The target was an FeS cluster biogenesis domain-containing protein from Alphaproteobacteria.

Target sequence: MSTTLDTTDISLSPSAAAQINEITKAQGSRYLRLSVEGGGCSGFSYKYDLTDEAREDDLRIERDGATVLIDPMSVEFLSGSVIDYVDELIGASFQIKNPNATAACGCGTSFSI

Starting nanobody, numbered sequentially along its chain: DVQLVESGGGLVQAGGSLRLSCAASGFTIGSSYMYWGRQAPGKGREWVSGIEPRDGRTAYASSVKGRFTISRDNAKNTLYLQMNNLKPEDTALYYCAKLAILDQLEDYGRFSRYWGQGTQVTVSS

Predicted structure:
Amino acid sequence: MSTTLDTTDISLSPSAAAQINEITKAQGSRYLRLSVEGGGCSGFSYKYDLTDEAREDDLRIERDGATVLIDPMSVEFLSGSVIDYVDELIGASFQIKNPNATAACGCGTSFSI
Amino acid sequence: DVQLVESGGGLVQAGGSLRLSCAASGFTIGSSYMYWGRQAPGKGREWVSGIEPRDGRTAYASSVKGRFTISRDNAKNTLYLQMNNLKPEDTALYYCAKLAILDQLEDYGRFSRYWGQGTQVTVSS
Repeated sequence: MSTTLDTTDISLSPSAAAQINEITKAQGSRYLRLSVEGGGCSGFSYKYDLTDEAREDDLRIERDGATVLIDPMSVEFLSGSVIDYVDELIGASFQIKNPNATAACGCGTSFSI
Repeated sequence: DVQLVESGGGLVQAGGSLRLSCAASGFTIGSSYMYWGRQAPGKGREWVSGIEPRDGRTAYASSVKGRFTISRDNAKNTLYLQMNNLKPEDTALYYCAKLAILDQLEDYGRFSRYWGQGTQVTVSS
């Protein structure tokens, strides 16, 4: 019998860190919580919450003073992902560049694995 | 060394039930996020169900919700998956897994996954 080990990461882009710093300062919060929840048109969706609560089991990502917290279940769905913030002509939004996603909803907030 | 050993798979007719077991060693299962995944022939890995460390909150893929139940026995250091009302589409190699959060480095967080060799579940029509 054998057990396989895999090591990977989740990263935070400079533009996303800058935006998190902006919104946390504006709201007086410490952290942005990123979660993956069931639902949405493709089966899973990303959820963003401002919070002061960090949990012992969270994955913690720090960049340029910004802190993102991700619960362990959500971490599994986000292997190798980049948390990005894109500011384009139509509008600006956080985008999760998730290599595990096989389909995305037209709205951009849902995915399937 | 972390080890995860799955058992309890087999051949079962549609509508039947199986209980899978995952014997863990090298760590305390209540201190880690644990989950079951499955892989059908020619397909990628699919997350099935997970149980959070400490408080034991559970979650399920929509395809198995209401039919499968994840649980753990901390005294035996064993994770379980009770599978009821099995369907042919549940046929897969089922594996248990543990997630370990590592120290974050600048601009990213690292984690490791451990998983066993799995136990085959085959559901005939």

All structures and binding outcomes described here were computed, and none was measured.

The first mutant was Q104R/G109A, in the nanobody's CDR3. Q104 had rested against target R60, and G109 had formed a main-chain hydrogen bond with target I10. The pair was predicted to weaken binding severely, so the starting design remained the incumbent. The mutant could not be placed reliably on the target. A methyl group at 109 may have crowded the paired backbones, or R104 may have been repelled by target R60.

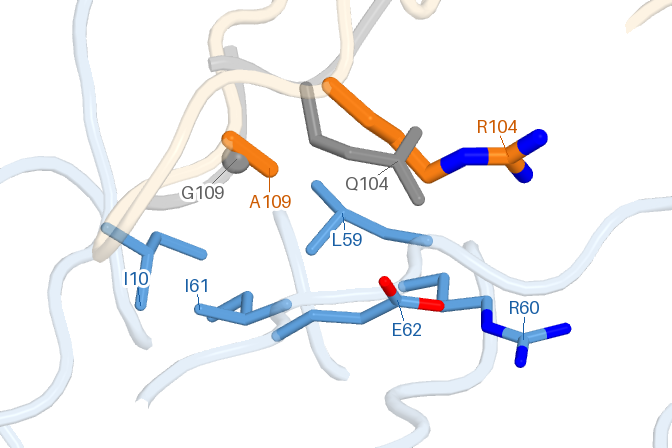
Q104R and G109A are shown near target I10, R60 and E62, with old side chains in gray, new ones in orange and target residues in blue. Each close-up shows one of several predicted models, with close polar atoms joined by dashes; the text counts only contacts that most of the models share.

Y33F/F111A altered two aromatic residues. In CDR1, Y33 had lain against target P72 and M73, while F111 in CDR3 had paired its backbone with target T8 and contacted T8, D9, I10, V75 and S79. This mutant outperformed the start in silico and became the incumbent. F33 kept the tyrosine's contacts, suggesting that the hydroxyl was dispensable, and A111 kept only the backbone bond. Binder S112 lost its hydrogen bond to target T7, but L99 reached target P72 and R110 gained a salt bridge to target D9. Removing the bulky ring may have let CDR3 settle differently, although neither mutation was tested alone.

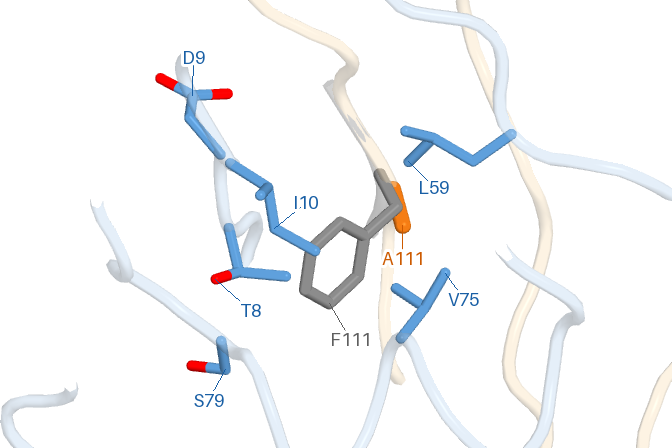
F111A is shown among target T8, D9, I10, L59, V75 and S79.

L99V/G109M changed a leucine that touched target P72, V75 and E76, along with the glycine bonded to target I10. By the model, this mutant was far less likely to bind, and it was discarded. No dependable complex emerged. Valine may have been too short to fill the leucine's place, and methionine too large for the glycine's.

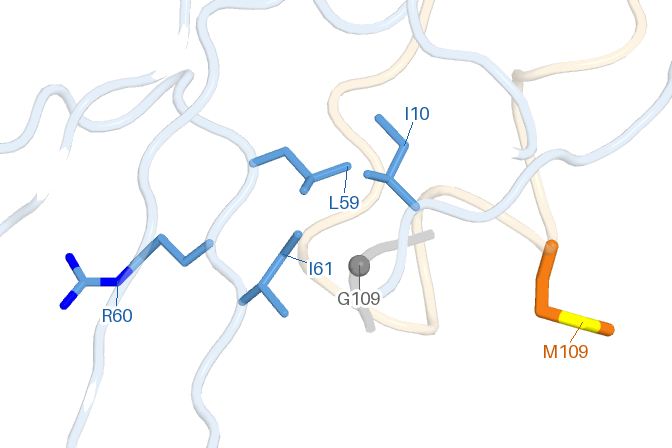
G109M is overlaid on the incumbent's pose beside target I10, L59, R60 and I61.

Q104D/G109L returned to the glutamine beside target R60 and the glycine paired with target I10. It was predicted to be strongly deleterious. Although aspartate could in principle complement R60, the model found no convincing arrangement. Opposite charges at 104 had now fared alike, and loss of G109 was common to all three rejected mutants, which suggested that this position had little room for a side chain.

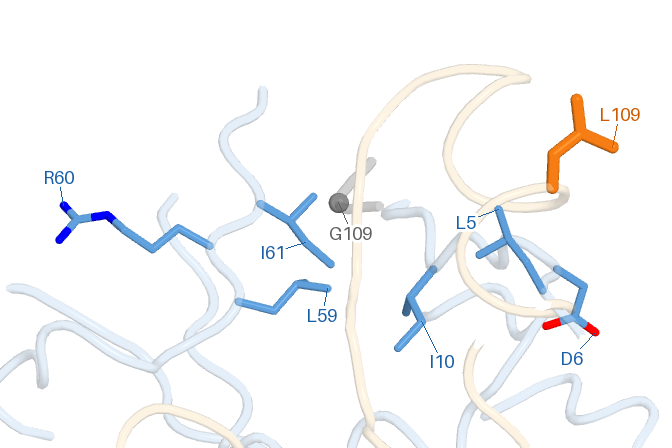
G109L is superimposed on the incumbent's pose near target I10, L59, R60 and I61.

In L99H/Y108R, the residues replaced were the leucine against target P72, V75 and E76 and a tyrosine lying over target D9 and S11. The mutant underperformed the incumbent in silico. R108 retained the tyrosine's contacts and added a salt bridge to D9, and framework R45 gained one to target D6, but H99 lost contact with E76. Placing a polar ring against nonpolar P72 and V75 may have cost more than the new charge pairs returned.

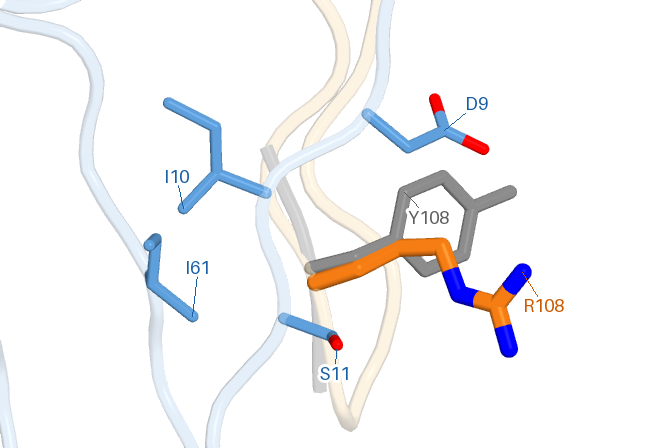
Y108R is shown with target D9, I10, S11 and I61.

Next came E52N/I101L. E52 in CDR2 had sat near the similarly charged target D71, and I101 had packed against target L59 and V75. Together the mutations were predicted to diminish binding sharply. With no trustworthy pose, contacts could not explain the result. Any relief of repulsion was apparently outweighed, perhaps because asparagine suited its site poorly or because leucine, which branches farther from the backbone than isoleucine, reshaped CDR3.

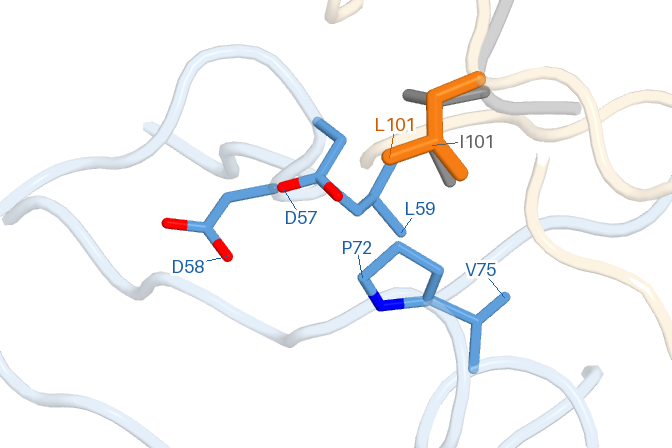
I101L is shown near target D57, D58, L59, P72 and V75.

R54H/R110M replaced two arginines, R54 salt-bridged to target D57 and R110 to target D9. The model rated this mutant less likely to bind, and the incumbent stood. H54 only grazed target E56 and D57, while M110 made glancing contact with target T7, T8, D9 and L59. The loss of long, positively charged side chains facing an acidic surface was the probable cause.

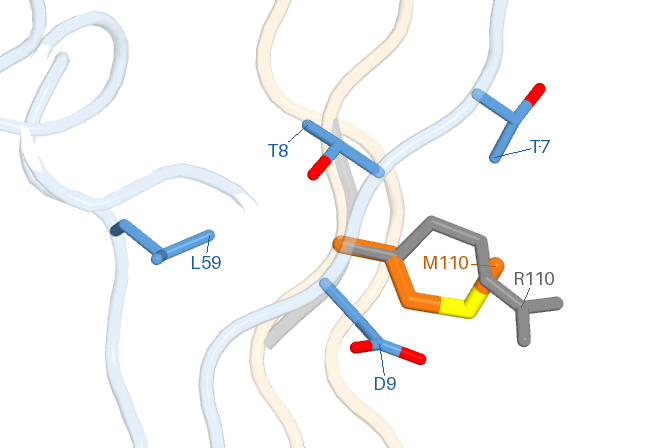
R110M is shown beside target T7, T8, D9 and L59.

E52N/R54Y lay wholly within CDR2, changing the glutamate near target D71 and the arginine paired with target D57. It underperformed by a wide margin in silico. Its position on the target was uncertain, but tyrosine could not have supplied the arginine's positive charge. Asparagine at 52, present in an earlier rejected mutant, may also have contributed.

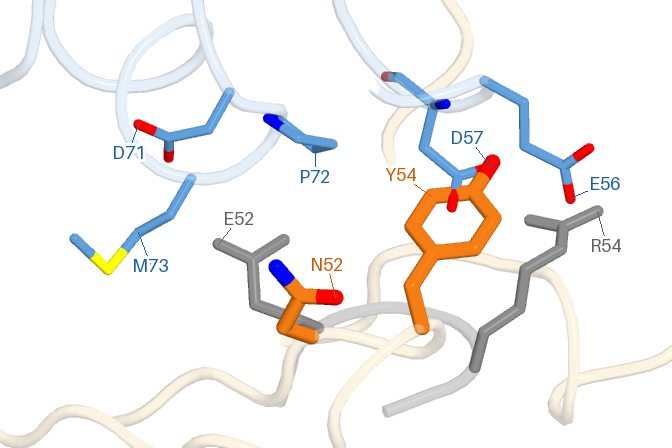
E52N and R54Y are overlaid on the incumbent's pose near target E56, D57, D71, P72 and M73.

E52M/D107N removed two negative charges. E52 still faced target D71, whereas D107 had made main-chain hydrogen bonds to target L12 and E62 and a salt bridge to R63. The combination was predicted to boost binding, and both mutations were carried forward. M52 packed against target P72, and N107 gave up the salt bridge but kept the backbone bonds and its contact with R63. Methionine plausibly exchanged repulsion for nonpolar packing, which the shorter, polar asparagine was ill suited to provide at 52, but the two mutations' contributions were not separated.

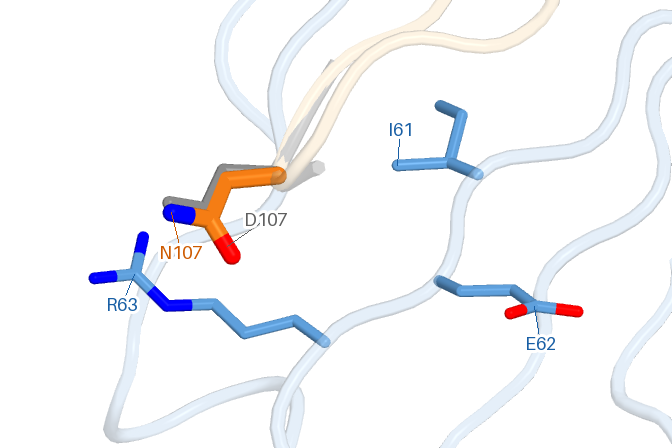
D107N is shown with target I61, E62 and R63.

I101L/N107D changed the isoleucine, now against target D58 and L59, and put aspartate back in place of the asparagine beside target R63. The predicted effect was strongly deleterious. L101 touched the same residues and D107 recovered its salt bridge, yet binder P53 lost contact with target P72, and L99 with target E76. Since aspartate had been tolerated in earlier incumbents, suspicion fell mainly on leucine, whose shape may have disturbed neighboring packing.

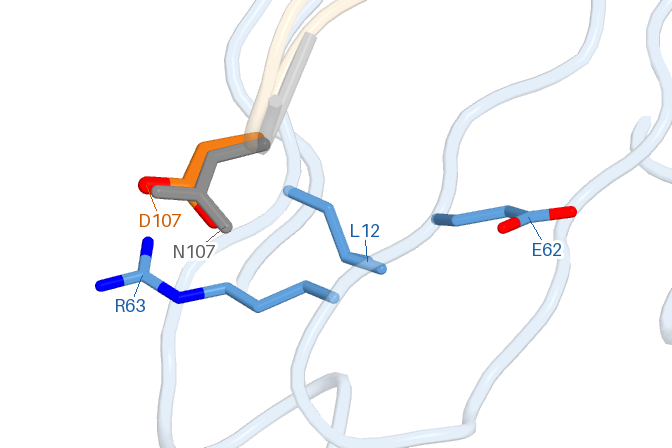
N107D is shown next to target L12, E62 and R63.

D103P/Y108K replaced an aspartate that had no lasting contact with the target and the tyrosine over target D9 and S11. Predicted to be beneficial, this mutant became the incumbent. K108 formed a salt bridge with D9 as binder R110 lost its own. Likewise, Q104 gained a hydrogen bond to the backbone of target E62 as N107 lost one, and it also packed against target I61. P103 made no persistent contact but may have stiffened the loop. A positive charge at 108 thus appeared acceptable, hinting that histidine had been the liability in L99H/Y108R.

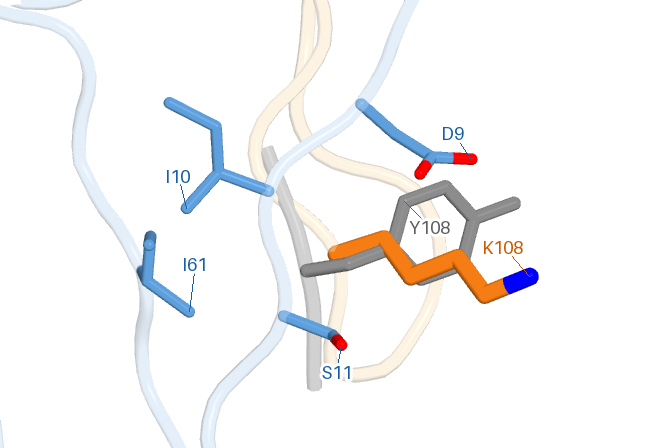
Y108K is shown beside target D9, I10, S11 and I61.

In I101L/A111D, the original isoleucine had contacted target L59, and the alanine had paired its backbone with target T8. Binding was predicted to weaken greatly, and no reliable pose was obtained. Aspartate brought a negative charge close to target D9, at a site that had accommodated only nonpolar side chains so far. I101L had also now accompanied a large predicted loss with three different partners, making it a likely contributor.

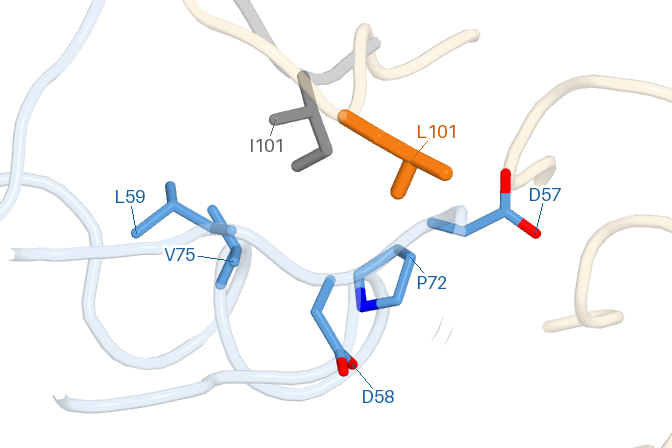
I101L is superimposed on the incumbent's pose among target D57, D58, L59, P72 and V75.

Y35N/R54K altered a CDR1 tyrosine that both packed against and hydrogen-bonded to target E76, and the arginine that now bridged target E56 and D57. The mutant was much less likely to bind, by the model. N35 preserved the hydrogen bond without the packing, and K54 paired with E56 alone. Binder F33 picked up contact with E76, while R113 lost its packing against target T8. Similar chemistry on shorter side chains seemed insufficient to replace the broad tyrosine ring and the arginine's guanidinium group.

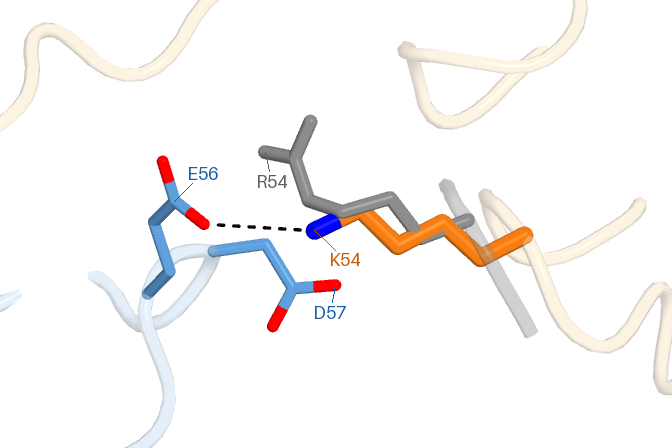
R54K is shown facing target E56 and D57.

E106D/R113G shortened two CDR3 residues. E106 had only brushed target E62. R113 had paired its backbone with target D6, formed salt bridges to D6 and E76, lain against T8 and hydrogen-bonded to S79. These mutations were predicted to diminish binding drastically, and the model settled on no credible complex. R113G was the likelier cause, because it removed a side chain that linked separate parts of the target and probably loosened the backbone too.

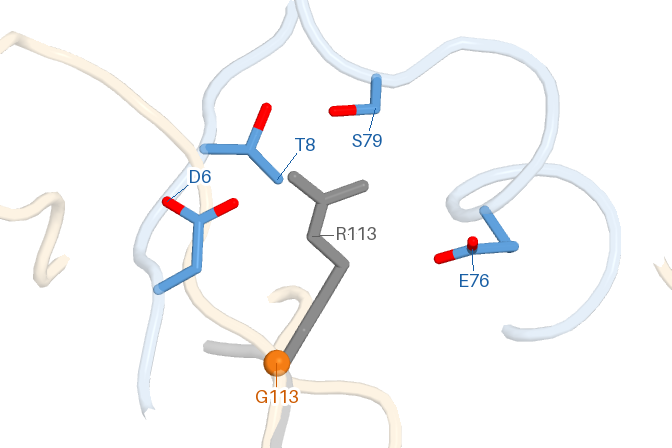
R113G is overlaid on the incumbent's pose with target D6, T8, E76 and S79.

F33W/P53R enlarged the phenylalanine on target P72 and M73 and the proline on target D57 and P72. In silico, the mutant underperformed badly. W33 kept the same partners, and R53 formed salt bridges with target E56 and D57. However, neither R53 nor M52 now packed against P72, and binder R54 lost its bridge to E56. The new arginine may have competed with its neighbor, while tryptophan's bulk or the loss of proline's rigidity unsettled the nonpolar cluster.

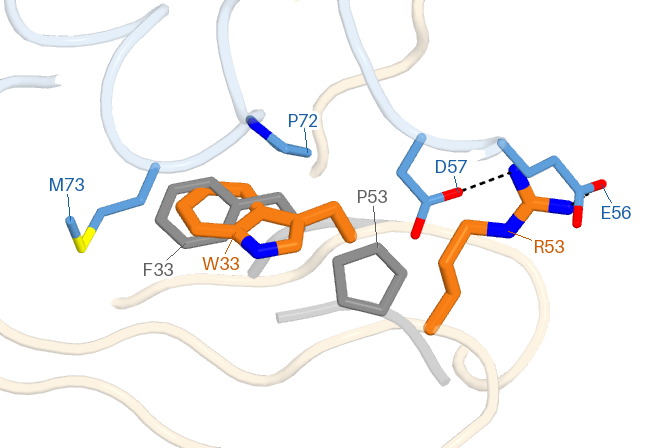
F33W and P53R are shown with target E56, D57, P72 and M73.

F33D/L99F changed the ring against target P72 and M73 and the leucine against target P72, V75 and E76. The pair was predicted to be highly deleterious, leaving the incumbent in place. No pose was certain enough to inspect. Aspartate would probably have buried a charge on a nonpolar patch flanked by acidic residues, and phenylalanine may have overfilled the leucine's space.

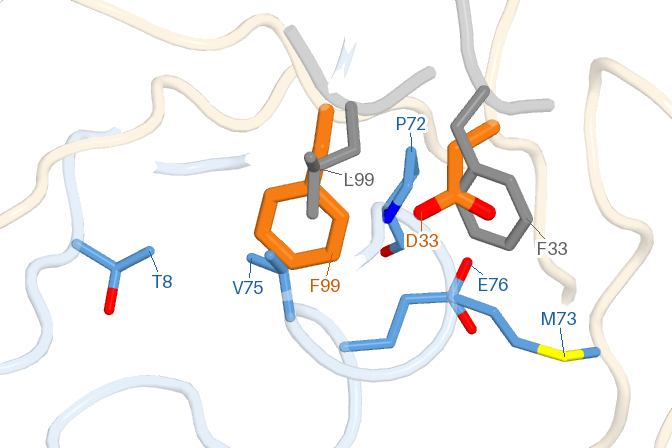
F33D and L99F are superimposed on the incumbent's pose near target T8, P72, M73, V75 and E76.

The best design overall carried Y33F/E52M/D103P/D107N/Y108K/F111A. By the model it was far more likely to bind than the starting nanobody, although its interface was predicted with only moderate confidence.

Final sequence: DVQLVESGGGLVQAGGSLRLSCAASGFTIGSSFMYWGRQAPGKGREWVSGIMPRDGRTAYASSVKGRFTISRDNAKNTLYLQMNNLKPEDTALYYCAKLAILPQLENKGRASRYWGQGTQVTVSS

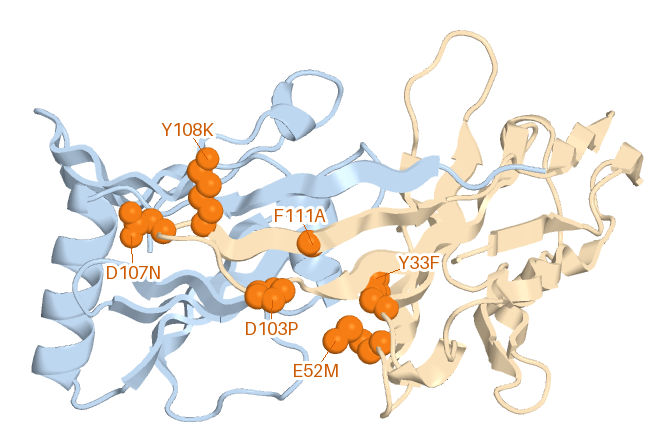
The whole final complex is shown with the target in pale blue, the binder in pale orange and side chains that differ from the start as orange spheres.

The predictions favored a binder that paired its backbone with the target's N-terminal strand, through G109, A111, R113 and W115 opposite target I10, T8, D6 and T4. Glycine was preferred at 109, and alanine sufficed at 111. They also favored nonpolar side chains of fitting size around target P72 and M73, supplied by F33, M52, P53 and L99, together with Y35 against target E76 and I101 against target L59. The acidic surface was best met by well-placed positive charges: R54 for target E56 and D57, K108 for D9, and R113 for D6 and E76. Proline at 103 and neutral, polar residues at 104 and 107 were compatible with this arrangement.

The predictions argued against adding a side chain at 109, placing leucine at 101 or asparagine at 52, introducing acids at 33 or 111, replacing Y35, R54, L99 or R113, and enlarging the residues around target P72. Because every mutation was made with a partner, these preferences remained inferences. Across the series, a new salt bridge did not ensure a predicted gain, and preserving the backbone pairing and nonpolar packing appeared to matter more.